A surface where greasy side chains sit beside charged ones poses a double problem: a binder must cover the hydrocarbon without stranding a charge away from water. One such surface belongs to the bacterial 30S ribosomal protein S13, and the binder we consider is a nanobody of 114 residues. All structures here are computed, and each verdict rests on a prediction rather than a measured affinity.

Target sequence: MGAPPVLTLAERQAALIKATAARQERARVKEQIKKGVIPLNEVLESQSPAILKMRVKALLEAIPGVGVMRAATIMERIGISEKRRVKGLGAQQLAALKSEFGVNS

Starting nanobody: QVQLVESGGGLVQAEGSLRLSCLVSGDVPDIKSMGWYRQAPGKQREFVARIYPIGLTFYADSVRGRFTISKDNSKKTLYLQMGSLQPEDTAVYYCRLTARRSYWGQGTQVTVSS

Backbone model:
């Protein structure tokens, strides 16, 4: 194991900007789900690194009418662990979530 | 008055590429999404691709990996880059803008020859 890299001021600032942008993207996505603008199934198929790292539980709880209890019930029934991230969803789990929350128009 | 005007359609050989454009004239408050739909002769109009103001995109399975939707807000233009075109992609392509209501373009014909 080599010595940790020494980041310049510019590199540290760039990393902060990237992390902040990712955090903001995740917040905007949850807001759009809460407002009913973007359906869950379209978020689940995103290739965005920020979205792929989101917890499935957080996305479900953003859906109007889906609280902590209902999200937990759905995840248990489908077999999705509490800490599961979007990138870790298998094909059958993804299909089950899409079936649960319907179709986009 | 809001109008959507598609362009870029035409005749192309199989495996070819086309880029469709949709110019939005007029002001539309509170845009929810923009997208492309297509209708082949004798078939129902079907979804192709959608882009949201926050930049999220979504594609029909039949075009995923071959088509890319994008927008240029400064030019008020929506794009569809179509690659690896096949004869089954032959259709009239319609631009759609969704806000308080939906606005549709008049369509542009894409014909892919074998």
């Amino acid at each position: 194991m080599g010595a940790p890299p020494v980041l310049t001021l510019a590199e540290r600032q760039a990393a902060l900007i990237k992390a902040t942008a990712a955090r903001q993207e995740r917040a905007r996505v949850k807001e759009q789900i809460k407002k009913g603008v973007i359906p869950l199934n379209e978020v689940l198929e995103s290739q965005s690194p920020a979205i792929l790292k989101m917890r499935v539980k957080a996305l479900l709880e953003a859906i109007p009418g889906v609280g902590v209890m209902r999200a937990a019930t759905i995840m248990e029934r489908i077999g999705i662990s509490e800490k599961r991230r979007v990138k870790g969803l298998g094909a059958q789990q993804l299909a089950a979530l899409k079936s649960e929350f319907g179709v986009n128009s | 008055q809001v109008q959507l005007v598609e362009s870029g359609g035409g005749l192309v050989q199989a495996e070819g590429s086309l880029r469709l454009s949709c110019l939005v004239s007029g002001d539309v408050p509170d845009i929810k999404s923009m997208g492309w739909y297509r209708q082949a002769p004798g078939k129902q109009r079907e979804f192709v691709a959608r882009i949201y103001p926050i930049g999220l995109t979504f594609y029909a399975d039949s075009v995923r990996g071959r088509f890319t939707i994008s927008k240029d807000n400064s030019k008020k233009t929506l794009y569809l880059q179509m690659g690896s075109l096949q004869p089954e992609d032959t259709a009239v392509y319609y631009c759609r803008l969704t806000a308080r209501r939906s606005y549709w373009g008049q369509g542009t014909q894409v014909t892919v020859s074998s």

Numbering runs sequentially along each chain. The site includes the target's helical residues R28, V29, Q32, E42, V43 and E45, and its loop residues V37 and I38. The nanobody meets them mainly through its CDR2 loop, which carries R50, Y52, I54, L56 and F58. In its framework, R64 forms a salt bridge with target E45, while D61 puts a like charge near that glutamate. Mutations are always in the nanobody, and each variant is made from, and compared with, the best design so far, which we call the template.

We begin with Y52E. The tyrosine lies against target V37, I38 and E42, and hydrogen bonds to E42. What Y52E produces is far weaker predicted binding, with no reliable pose from which to read new contacts. Glutamate presumably gives up the ring's packing while setting one negative charge against another.

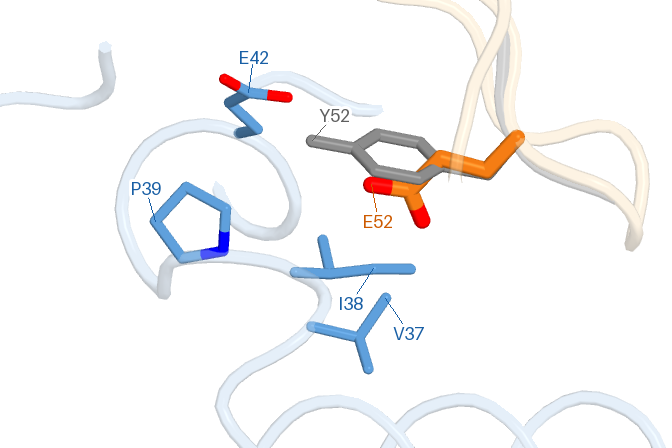
Y52E on the template's pose near target V37, I38 and E42, with the old side chain gray, the new one orange and target residues blue. Here and below, any dashes link polar atoms that lie close in one sampled model; the text goes by what most predictions agree on, which may be fewer bonds.

K32G removes a CDR1 side chain that only grazes target V37. The predicted annotation for K32G is strongly affinity-reducing, and the complex has no dependable geometry. So slight a contact does not explain the loss, although glycine may make the loop too flexible.

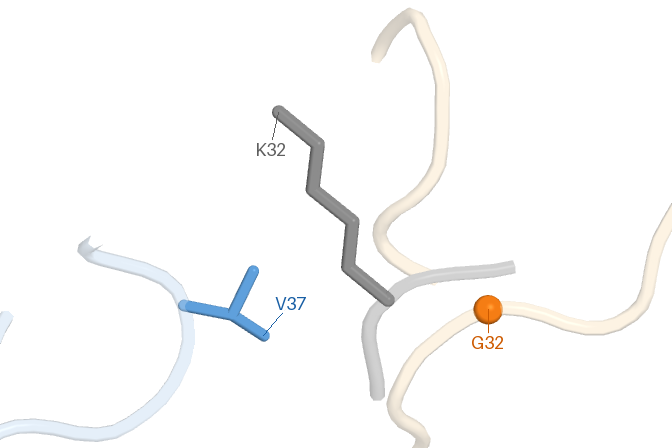
K32G on the template's pose, beside target V37.

I54L swaps one isomer for another where the nanobody nestles among target R28, V29, Q32 and I38. The binder bearing I54L is predicted to stick much worse than the template, and cannot be placed with confidence. Leucine is about as hydrophobic as isoleucine but branches one carbon farther out, so shape probably matters here.

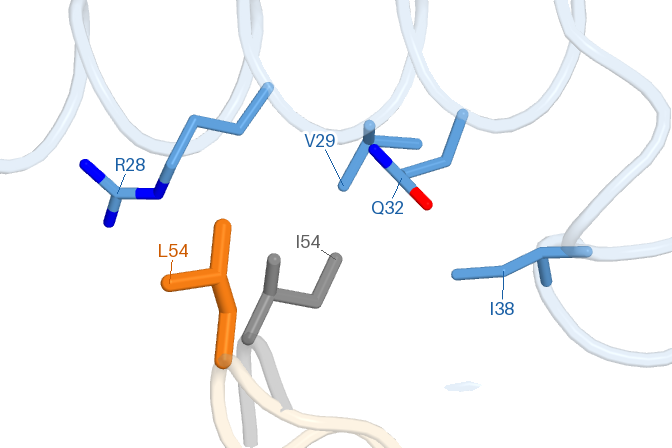
I54L on the template's pose, among target R28, V29, Q32 and I38.

Y52F keeps the ring that covers target V37 and I38 and deletes the hydroxyl that bonds to E42. The result is far weaker computed binding, without a trustworthy pose. Since only one oxygen is missing, we infer that the hydrogen bond is important, perhaps because it gives a partly covered carboxylate a partner.

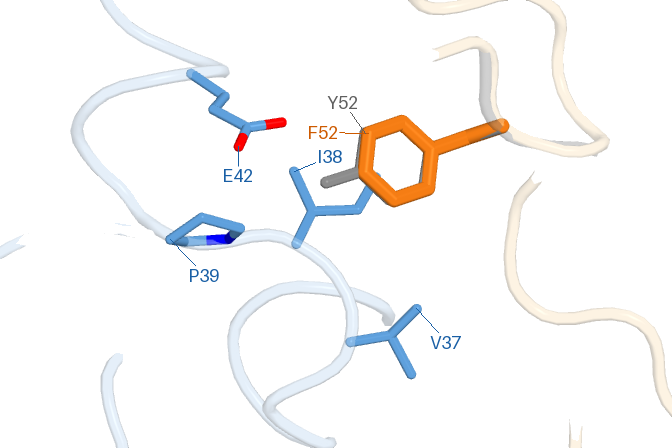
Y52F on the template's pose, near target V37, I38 and E42.

Now take F58Y with R100S. F58 rests on target E42 and E45, while R100, in CDR3, has no lasting contact with the target. The pair is predicted to be affinity-enhancing, and both mutations enter the template. Y58 rests on the same two glutamates, and S100 makes no steady contact either. The contacts thus offer no explanation, and neither mutation can be credited alone.

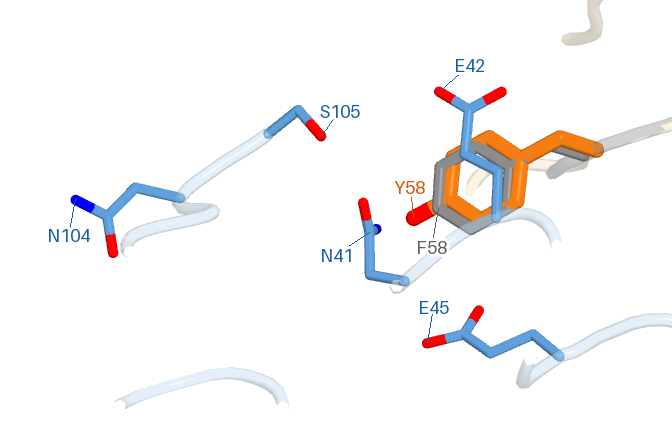
F58Y with target N41, E42 and E45.

Y52L, I54L and L56M together alter the residues facing target V37, I38 and E42, the patch around V29, and V43, which is L56's only partner in this template. This binder is expected to stick far worse than the template, and no convincing complex emerges. It loses the tyrosine hydroxyl and repeats the unfavorable I54L, so we learn little about methionine at 56.

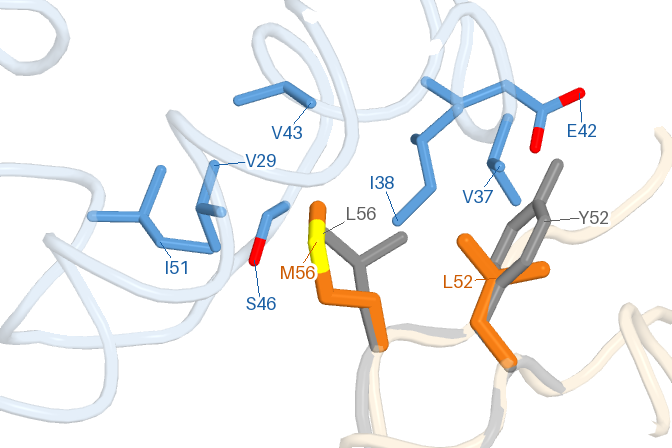
L56M and Y52L on the template's pose, near target V37, I38, E42 and V43.

Consider R50E, L56Y and Y58N. R50 forms a salt bridge with target E42, L56 touches V43, and Y58 lies over E42 and E45. What the three produce is much weaker predicted binding and an uncertain pose. Turning an attraction to E42 into a repulsion is a plausible cause, but the ring at 58 disappears too, and the effects cannot be separated.

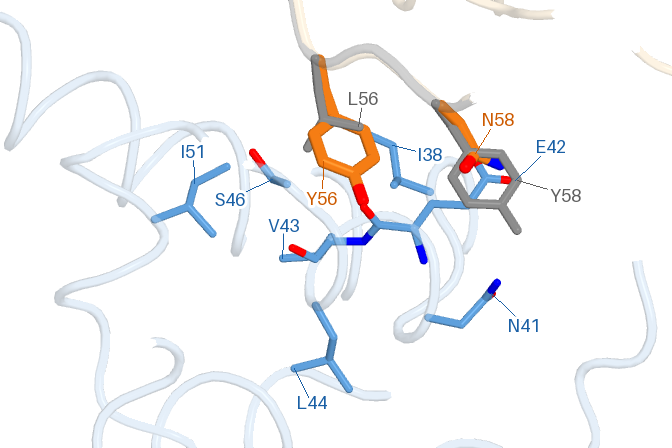
L56Y and Y58N on the template's pose, near target I38, E42 and V43.

Y52T puts a small alcohol in place of the phenol that meets target V37, I38 and E42. Its computed annotation is sharply affinity-reducing, with no well-defined complex. Threonine has a hydroxyl, but probably holds it too near the backbone to reach E42, and it offers little surface for packing.

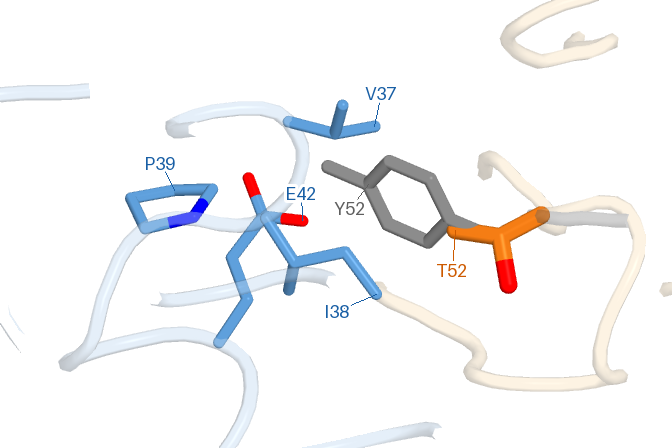
Y52T on the template's pose, near target V37, I38 and E42.

R50K, Y52M and I54F change both polar partners of target E42, along with the isoleucine beside R28, V29, Q32 and I38. The variant is modelled as sticking far worse than the template, and its placement is unreliable. Lysine preserves the charge, but methionine cannot supply tyrosine's hydrogen bond and phenylalanine may crowd the patch. Any of the three could contribute.

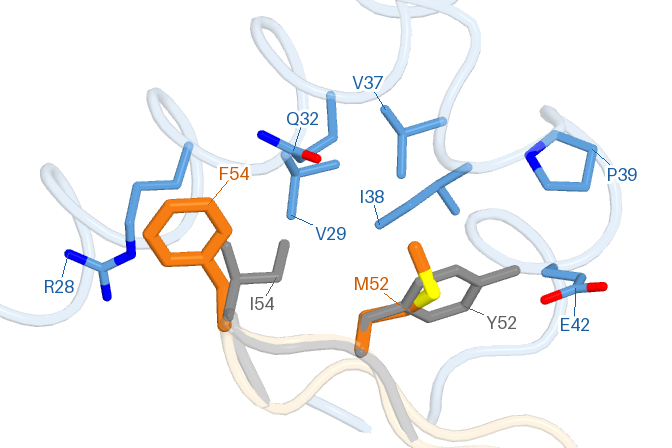
I54F and Y52M on the template's pose, near target V29, Q32, I38 and E42.

L56F enlarges the CDR2 residue that touches only target V43. What L56F produces is tighter predicted binding, and it is carried into the template. The ring reaches target I38, E42, V43, S46 and I51, and nearby the nanobody's Y58 gains a hydrogen bond to target E45. This single mutation suggests that leucine leaves a largely hydrophobic space underfilled, and that a broad, flat ring covers it better.

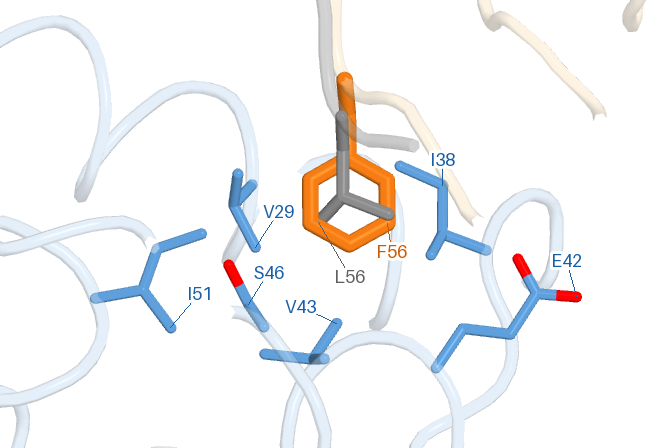
L56F among target I38, E42, V43, S46 and I51.

Y52I, F56Y and Y58T change three aromatic residues: Y52 on target V37, I38 and E42, F56 in the space around V43, and Y58 on E42 and E45. The set is predicted to be heavily affinity-reducing, and yields no credible pose. Two rings vanish, and their hydrogen bonds to the glutamates probably go with them, which could hide any effect of the new hydroxyl at 56.

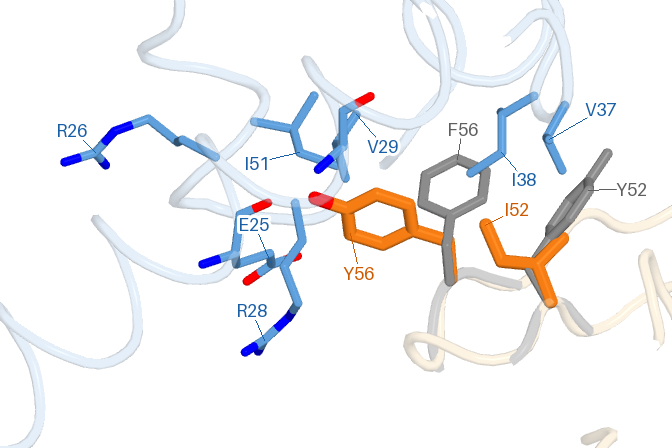
F56Y and Y52I on the template's pose, near target V29, V37, I38 and I51.

R50K, Y52F and I54S modify the salt bridge and hydrogen bond to target E42 and the packing around V29 and I38. The binder bearing them is expected to hold on far less well than the template, with its position unresolved. Y52F is already costly alone, and serine would probably leave much of isoleucine's patch uncovered.

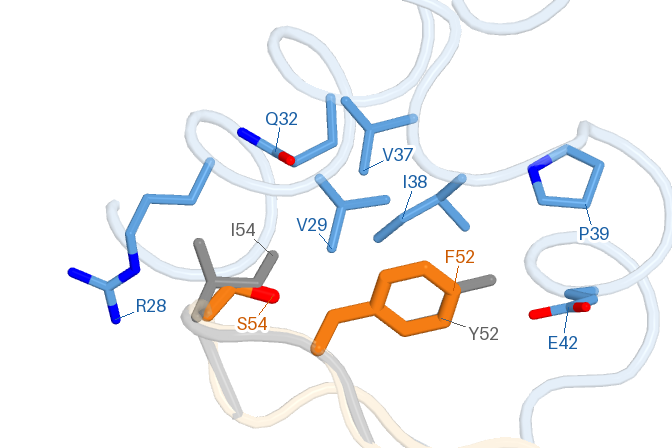
Y52F and I54S on the template's pose, near target V29, Q32, I38 and E42.

In R50S, I54Y and Y58F, the outgoing residues provide the salt bridge to target E42, the contacts with R28, V29, Q32 and I38, and a ring on E42 and E45 that hydrogen bonds to the latter. Together the mutations give far weaker computed binding and no dependable pose. A lost charge pair and excess bulk at 54 are reasonable suspects, though nothing is isolated.

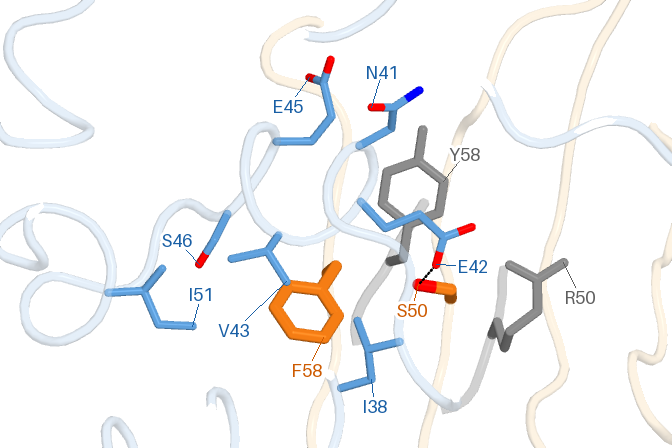
Y58F and R50S with target E42, V43 and E45.

Y52W offers a larger aromatic to target V37, I38 and E42, the tyrosine's partners. The prediction marks it as strongly affinity-reducing, and gives no pose we can trust. Tryptophan has both a ring and a hydrogen bond donor, but the donor points differently. The site appears to need tyrosine's particular geometry.

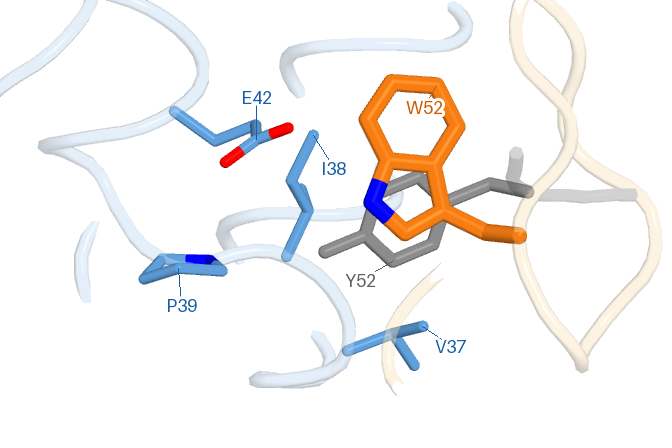
Y52W with target V37, I38, P39 and E42.

F56Y and Y58P alter the ring against target I38, E42, V43, S46 and I51 and the ring against E42 and E45. This binder is predicted to stick much worse than the template, without settling convincingly on the target. Proline removes a ring and a backbone NH and may distort the strand, while the hydroxyl at 56 might be awkward to bury. Either could be responsible.

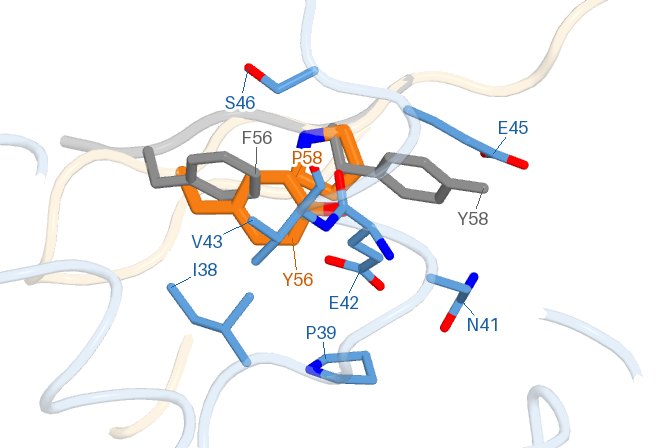
F56Y and Y58P on the template's pose, near target I38, E42, V43 and E45.

Y52N, I54V and Y58D shrink the side chains that cover target V37, the patch around V29 and I38, and the glutamates E42 and E45. What they produce is far weaker modelled binding, with the pose in doubt. Packing is probably lost at all three positions, and aspartate brings a negative charge to an already acidic spot.

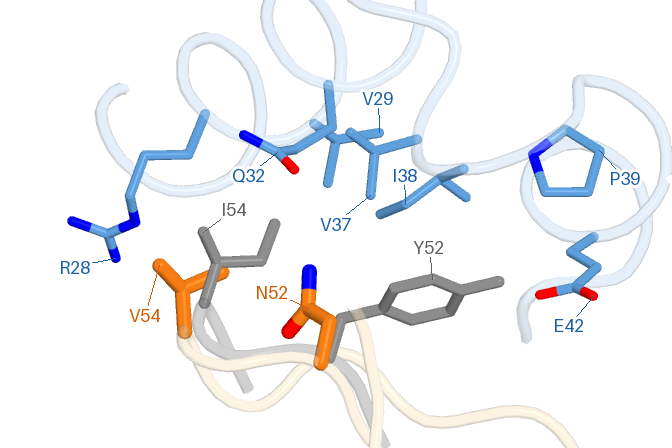
Y52N and I54V on the template's pose, near target V29, V37, I38 and E42.

R50K with I54Q changes the salt bridge partner of target E42 and the residue against R28, V29, Q32 and I38. The predicted annotation is severely affinity-reducing, and no reliable complex forms. Glutamine may be too polar for the patch, or lysine may be a poor substitute for arginine's longer, forked side chain. The pair does not tell us which.

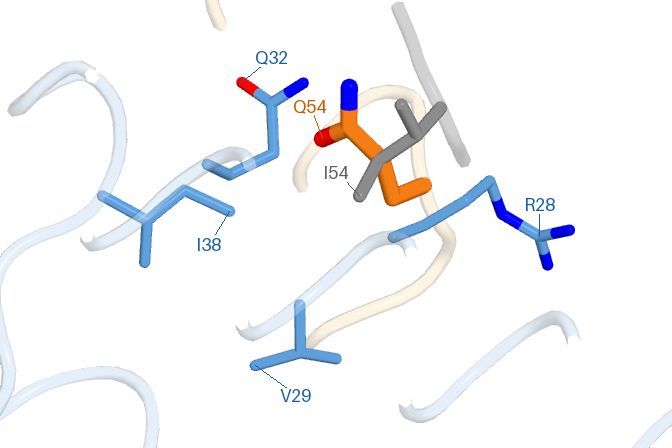
I54Q on the template's pose, among target R28, V29, Q32 and I38.

Next come M34L, P53V and Y58F. Neither M34 in CDR1 nor P53 in CDR2 contacts the target steadily, while Y58 rests on target E42 and E45 and hydrogen bonds to E45. The binder bearing these mutations is predicted to stick better than the template, and all three are kept. F58 retains the packing without the hydrogen bond, so that bond seems dispensable. L34 and V53 make no steady contact either. They might adjust the loops, but the contacts do not account for the gain, and it belongs to the set as a whole.

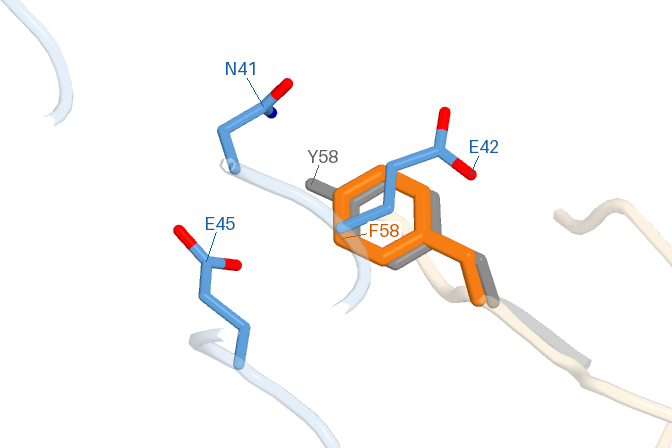
Y58F with target N41, E42 and E45.

Y52M, I54L and F56W replace the tyrosine bonded to target E42, the isoleucine beside V29 and Q32, and the phenylalanine that now touches I38, E42, V43 and S46. They produce far weaker predicted binding and no believable pose. With the hydroxyl at 52 gone and I54L present again, we cannot judge whether tryptophan would fit at 56.

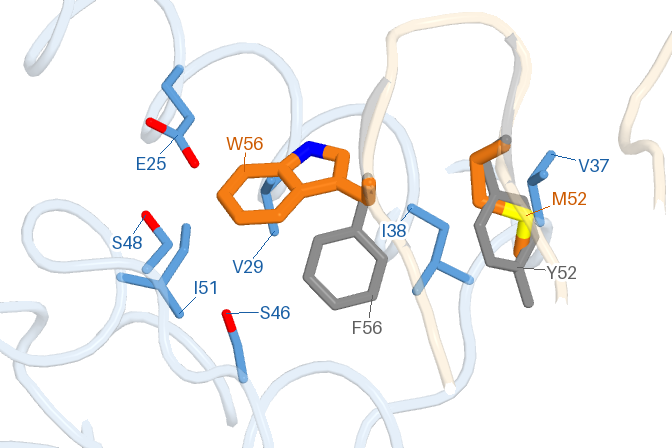
F56W and Y52M on the template's pose, near target V29, V37, I38 and S46.

The best design overall therefore carries M34L, P53V, L56F and R100S, with position 58 back at phenylalanine. Its predicted binding is far better than that of the starting nanobody, and its interface is modelled with confidence.

Final nanobody: QVQLVESGGGLVQAEGSLRLSCLVSGDVPDIKSLGWYRQAPGKQREFVARIYVIGFTFYADSVRGRFTISKDNSKKTLYLQMGSLQPEDTAVYYCRLTASRSYWGQGTQVTVSS

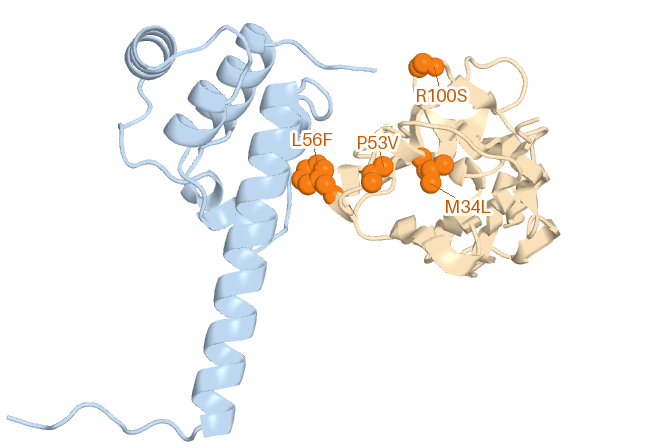
The whole final complex, with the target pale blue, the nanobody pale orange and side chains that differ from the start as orange spheres.

What, then, does this target want? The predictions favor a CDR2 that fits the hydrophobic surface around target I38 closely while supplying polar partners to target E42. In the nanobody, position 52 calls for tyrosine, whose ring packs and whose hydroxyl bonds to E42; none of the single replacements tried is tolerated. Position 54 favors isoleucine, even over leucine. Position 56 favors phenylalanine over leucine, the one gain traceable to a single mutation, and position 58 accepts either phenylalanine or tyrosine across target E42 and E45.

The favored design also keeps R50 paired with target E42, and R64 paired with target E45 and resting on Q47, although R50 is never changed alone and R64 is not changed at all. The predictions argue against acidic side chains facing the target's glutamates, against glycine in place of the nanobody's K32, and against assuming that a conservative swap at 52 or 54 is harmless.